Student: What surface does this nanobody cover on its target, an acyl carrier protein from Streptomyces?

Tutor: A helical patch with exposed leucines and acidic residues, plus the extended stretch of chain beside it.

Student: Here is the target: MSGKDLTVGDVVEVIVELLATERDISAEAMMAELSTGGDMLPIDSLLLQEILVRVEERFDVQLPDTIETARSMASVRTFAEAIVDACRKEQQ

And the starting nanobody: QVQLQESGGGSVQAGGSLRLSCVASGSTFEILVMDWYRQAPGKQRELVAGIVKGGRTIYGDFVKGRFTISRDNAKNTVYLQMDSLKPEDTAVYYCAAIERDSSGSRRTYWGHGTQVTVSS

Tutor: We number each chain sequentially, without an antibody scheme. All structures and binding outcomes here are predictions, with no measured affinities behind them.

Student: What does R106N, in CDR3, do?

Tutor: It is predicted to diminish binding sharply. The arginine lies against target L46 and forms a salt bridge with target E50. Asparagine is shorter and neutral, so it probably cannot do both jobs, and no reliable pose emerges.

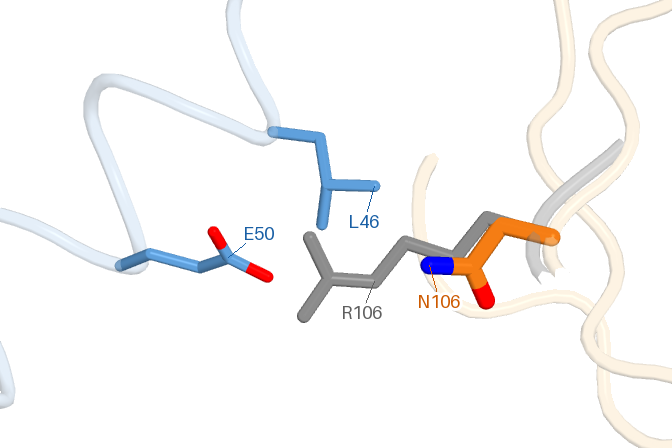
R106N overlaid on the earlier pose, with the old side chain gray, the new one orange and target L46 and E50 blue. Each close-up shows one of several predicted models, with close polar atoms joined by dashes; a bond that most other predictions lack is treated as absent in the text.

Student: And D35H in CDR1, together with R106H?

Tutor: Computed binding goes far down, with no dependable placement. Binder D35 normally hydrogen-bonds to target S45. Histidine is bulkier than that aspartate and, being mostly uncharged, a poor substitute for arginine. Either edit could be responsible.

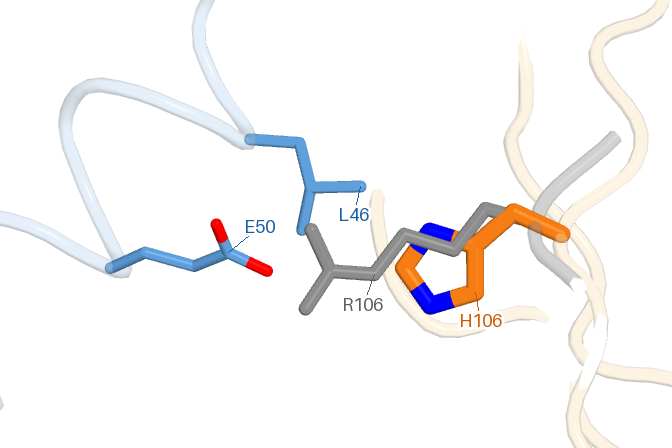
R106H overlaid on the earlier pose, near target L46 and E50.

Student: What about R56V in CDR2?

Tutor: The edit is predicted to be very harmful, leaving the pose uncertain. This arginine rests on target Q49, L52 and D65, pairs with target E56 and hydrogen-bonds to the backbone of target P64. Valine lacks the reach, charge and donors to span those partners.

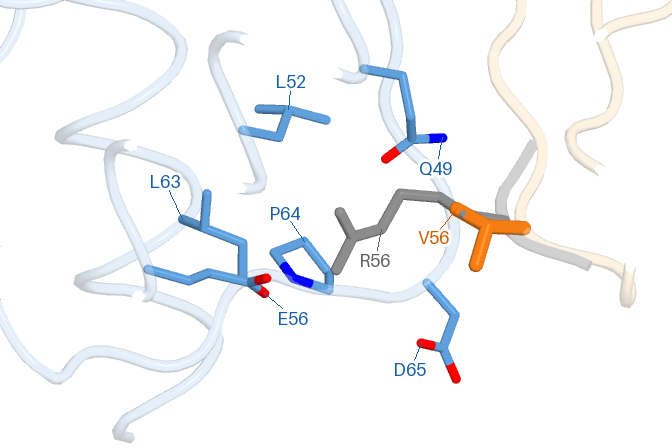
R56V overlaid on the earlier pose, among target Q49, L52, E56, P64 and D65.

Student: Suppose T57I in CDR2 comes with R106T.

Tutor: Predicted affinity decreases steeply, and no convincing complex forms. Binder T57 pairs its backbone with target D65 and I67 and hydrogen-bonds to target T66. Isoleucine removes its hydroxyl, while threonine at 106 removes a charge. Given R106N, the lost arginine may be enough to explain this.

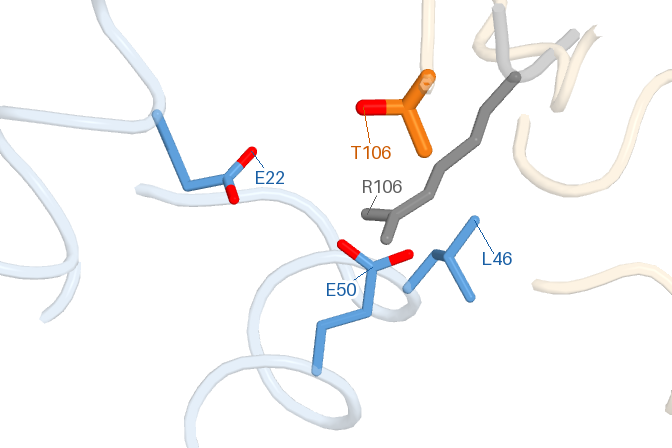
R106T with target E22, L46 and E50.

Student: How does D35E fare?

Tutor: It is predicted to be strongly deleterious, with no trustworthy pose. Glutamate keeps the charge but adds a carbon, which suggests that the hydrogen bond to target S45 needs the acid at a particular distance.

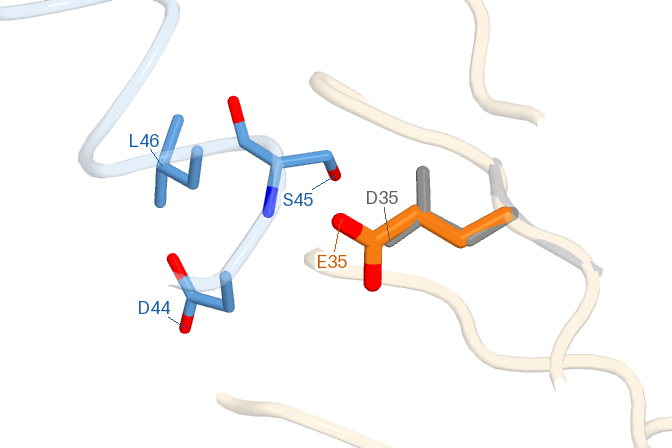
D35E overlaid on the earlier pose, beside target D44, S45 and L46.

Student: And Y59M in CDR2?

Tutor: That is predicted to boost binding, so it becomes the current lead. The tyrosine leans on target T66 and makes backbone hydrogen bonds with target I67 and T69. Methionine keeps those bonds but gives up the T66 contact, and binder R56 stops packing against target Q49. The ring seems dispensable, though these contacts don't explain the gain.

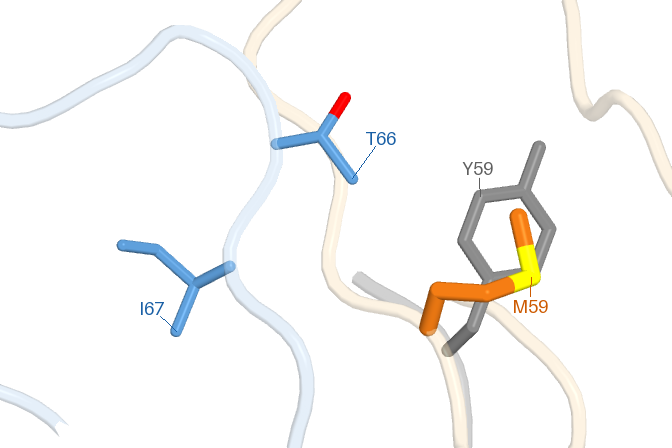
Y59M beside target T66 and I67.

Student: With M59 in place, what do R56Y and R106K do together?

Tutor: Computed binding goes down heavily, and the binder's placement is unresolved. In the current lead, binder R56 still pairs with target E56, while binder R106 covers target L46 and now bridges to target E22 and D44. Tyrosine drops one charge. Lysine keeps the other, but without arginine's broad hydrogen-bonding tip. We can't separate their effects.

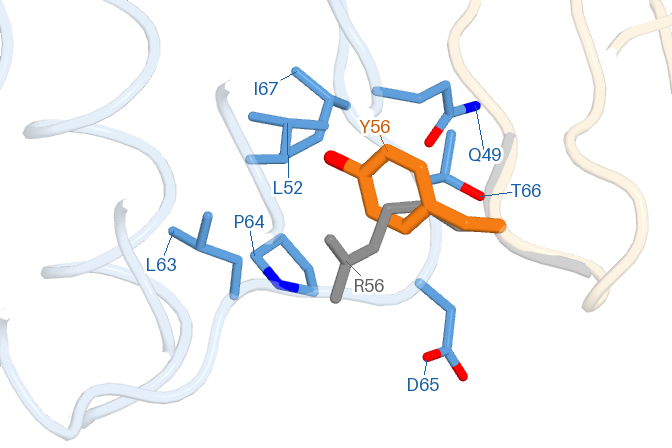
R56Y overlaid on the earlier pose, near target Q49, L52, P64 and D65.

Student: What happens with D35G?

Tutor: Predicted affinity decreases greatly, and the pose becomes unreliable. Glycine has no side chain to offer target S45 and may also loosen the binder's backbone. Alongside D35E, this implies that both removing and lengthening the acid are costly.

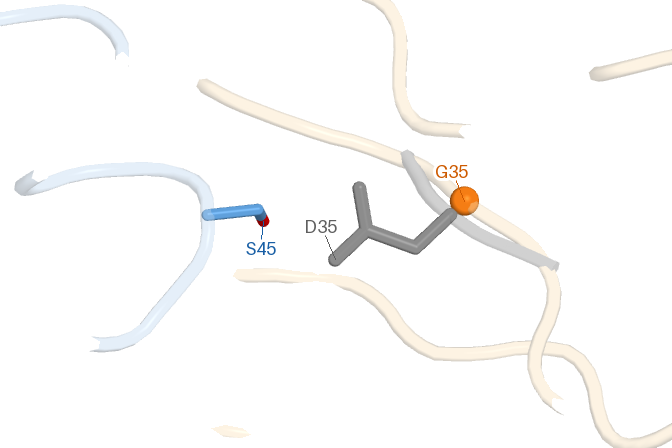
D35G overlaid on the earlier pose, facing target S45.

Student: And R56Y by itself?

Tutor: It is predicted to be highly deleterious, again without a settled pose, so the tyrosine suffices for a large loss. Its rigid, neutral ring cannot form the salt bridge to target E56 and probably cannot mimic arginine's hydrogen bond to the target P64 backbone.

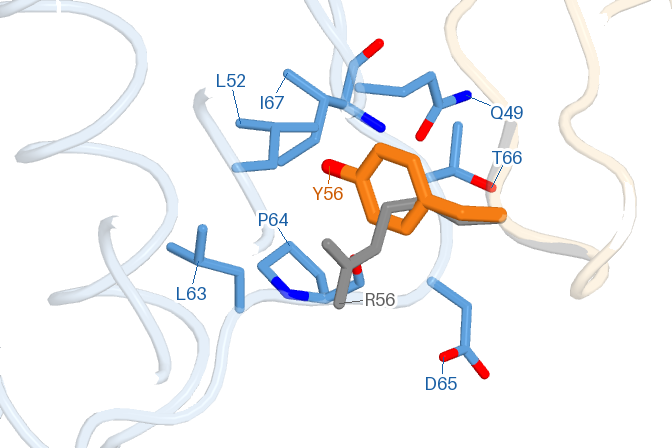
R56Y alone, overlaid on the earlier pose near target Q49, L52, P64 and D65.

Student: What does V52A do in CDR2?

Tutor: Computed binding goes up, and A52 joins M59 in the current lead. Valine and alanine both sit against target Q49. The smaller side chain may let the surfaces settle together more easily, but the unchanged contact doesn't establish that.

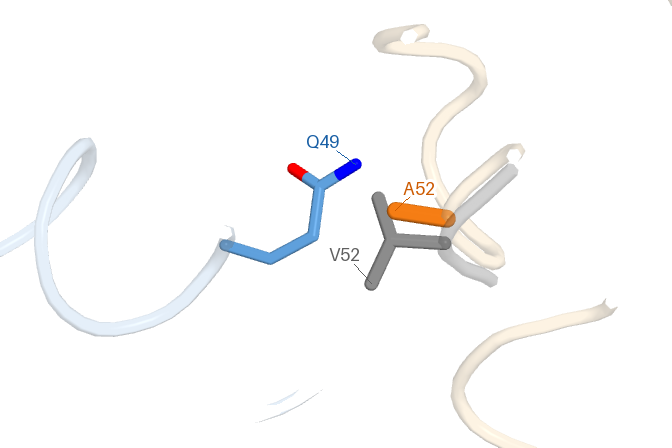
V52A against target Q49.

Student: How about T57I with its CDR2 neighbor I58L?

Tutor: The pair is predicted to be beneficial, and both edits enter the current lead. Binder I57 keeps the backbone pairing with target D65 and I67, trading the hydrogen bond to target T66 for packing. At binder position 58, isoleucine touches target L48, Q49 and L52. Leucine keeps the first two, leaves L52 and reaches target S45 and I67.

Nearby, binder R56 regains its packing on target Q49 but leaves target D65, and binder D61 loses a hydrogen bond to the target R71 backbone. A better nonpolar fit is plausible, though neither edit can take the credit alone.

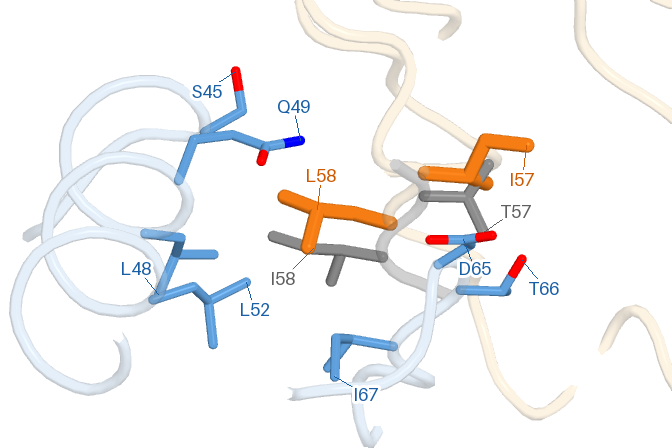
T57I and I58L with target S45, L48, Q49, L52, D65, T66 and I67.

Student: What follows from R106Y?

Tutor: It is predicted to diminish binding severely. The arginine's salt bridges to target E22 and D44 disappear, and the binder shifts, with tyrosine landing on target V53, R54 and E57. Binder L32 and V33 leave target L46, and binder D35 loses target S45. The positive charge apparently helps hold the whole binder in register.

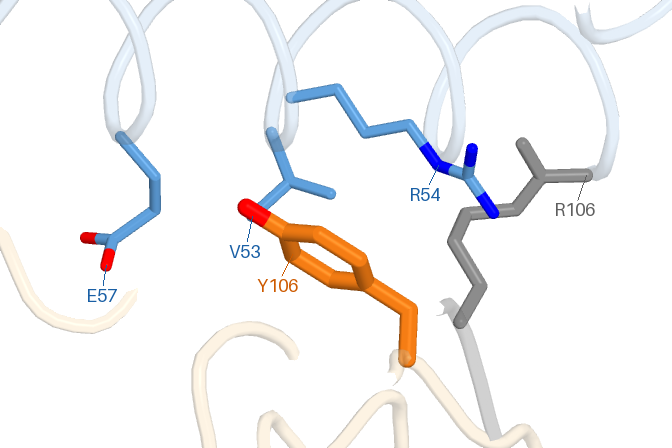
R106Y with the old binder overlaid on the new pose, near target V53, R54 and E57.

Student: And L58Q?

Tutor: Predicted affinity decreases drastically, and no credible pose remains. The leucine nestles among target S45, L48, Q49 and I67. Glutamine is similar in size, but burying its amide beside those nonpolar target side chains probably costs hydrogen bonds to water with little return.

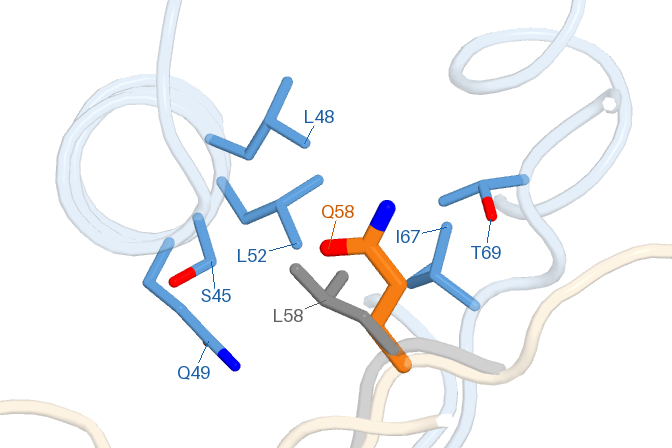
L58Q overlaid on the earlier pose, among target S45, L48, Q49 and I67.

Student: What about R100N in CDR3?

Tutor: This edit is predicted to be harmful. In the current lead, binder R100 forms salt bridges with target E22 and E50 and touches target L46. Asparagine makes no lasting contact. Binder R106 picks up target E50, which may explain why the loss is smaller than for edits at 106.

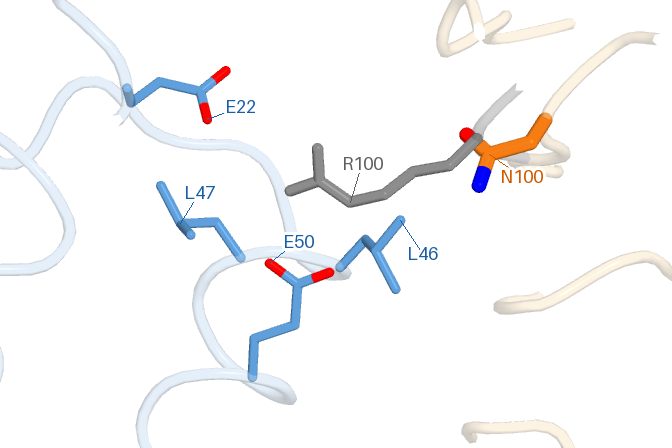
R100N near target E22, L46, L47 and E50.

Student: Does L32A in CDR1 change anything?

Tutor: It is predicted to be neutral, so the current lead stays. Leucine rests on target L46, which alanine only grazes. Binder V33 and I98 also cover that target residue in the current lead, perhaps making this contact redundant.

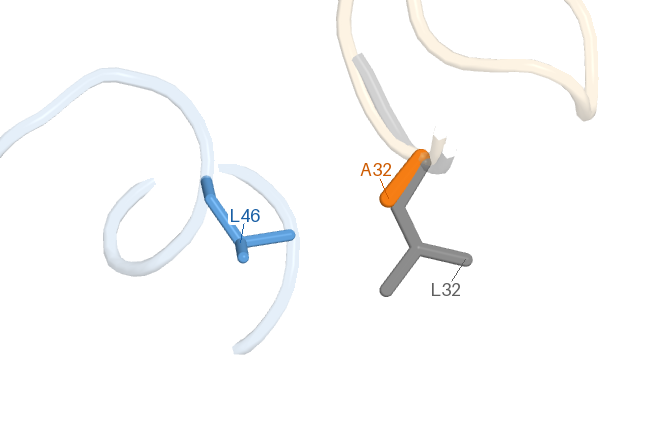
L32A next to target L46.

Student: And L32A combined with F29S, also in CDR1?

Tutor: Computed binding stays about level, and neither edit is kept. Neither phenylalanine nor serine at binder position 29 holds a contact with the target, while A32 here does rest on target L46. This part of CDR1 seems tolerant of smaller residues.

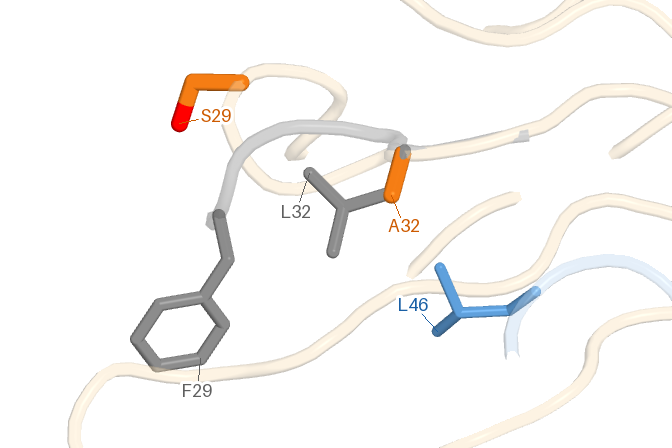
F29S and L32A, shown with target L46.

Student: What does R56Y do now that A52, I57 and L58 surround it?

Tutor: Computed binding goes down sharply, with no believable pose. The arginine still lies along target Q49 and L52 while engaging target E56 and the P64 backbone. The new neighbors evidently don't make up for losing it.

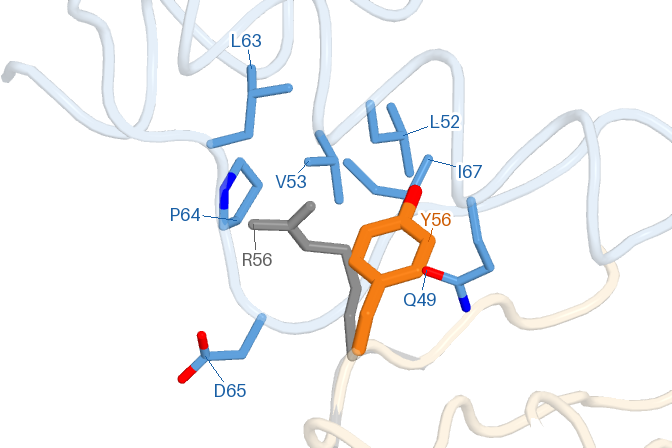
R56Y overlaid on the earlier pose, near target Q49, L52, V53 and P64.

Student: Suppose D35E comes with I51V in CDR2.

Tutor: Together they are predicted to be very deleterious. Glutamate presses against target S45 and L46 without the hydrogen bond, and the pose shifts. Binder L32 leaves target L46, binder A52 leaves target Q49, and binder E46 loses its salt bridge to target R71. Either residue at binder position 51 merely brushes target Q49. D35E is the likelier cause, given its earlier result alone.

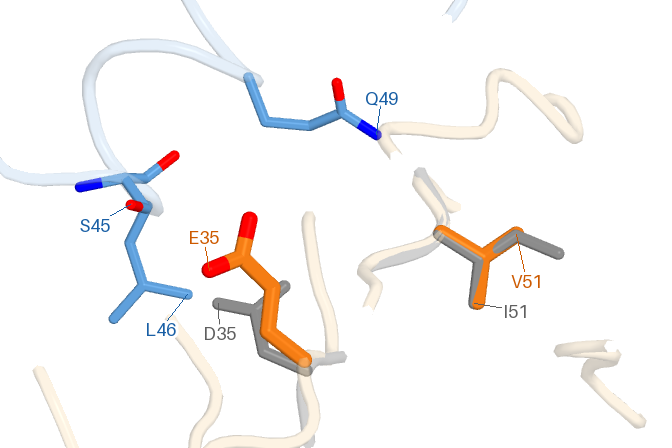
D35E and I51V with the old binder overlaid on the new pose, near target S45, L46 and Q49.

Student: And I57H?

Tutor: Predicted affinity decreases. Histidine keeps the backbone pairing with target D65 and I67, still packs against target T66 and even adds a hydrogen bond to it. The contacts don't explain the loss. Perhaps isoleucine's branched side chain better supports an extended backbone.

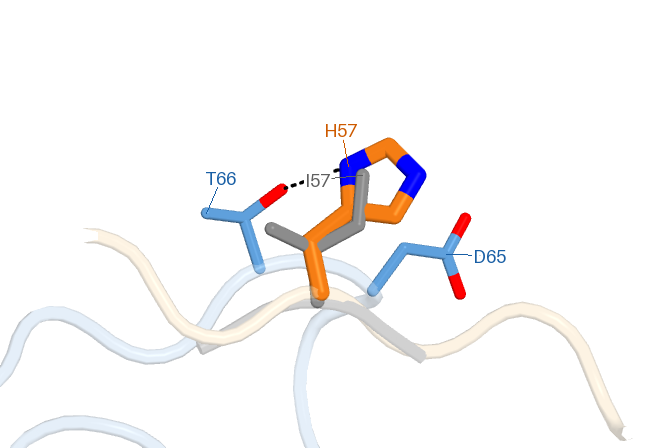
I57H beside target D65 and T66.

Student: Which design is best overall?

Tutor: The current lead, carrying V52A, T57I, I58L and Y59M. Its interface is confidently modelled, and its predicted binding is far better than the starting design's.

Its sequence is: QVQLQESGGGSVQAGGSLRLSCVASGSTFEILVMDWYRQAPGKQRELVAGIAKGGRILMGDFVKGRFTISRDNAKNTVYLQMDSLKPEDTAVYYCAAIERDSSGSRRTYWGHGTQVTVSS

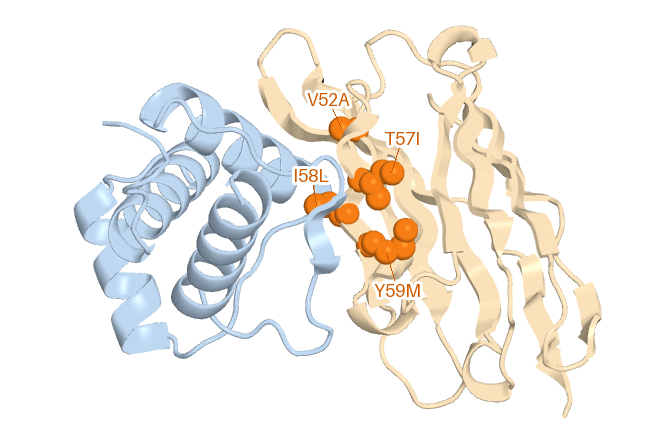
The final complex, with the target pale blue, the binder pale orange and side chains that differ from the start as orange spheres.

Student: So what does this target want from a binder?

Tutor: The predictions favor arginines facing its acidic residues: binder R56 for target E56, binder R106 for target E22 and D44, and, less critically, binder R100 for target E22 and E50. They also favor aspartate at binder position 35, sized to meet target S45.

In CDR2, they favor backbone pairing with target D65, I67 and T69, supported by isoleucine at binder position 57 and methionine at 59, with a small alanine at 52 and a nonpolar leucine at 58. Binder positions 29 and 32 look forgiving. The predictions argue against neutralizing those arginines, resizing binder D35, putting a polar group at 58, or assuming that an extra hydrogen bond means tighter binding.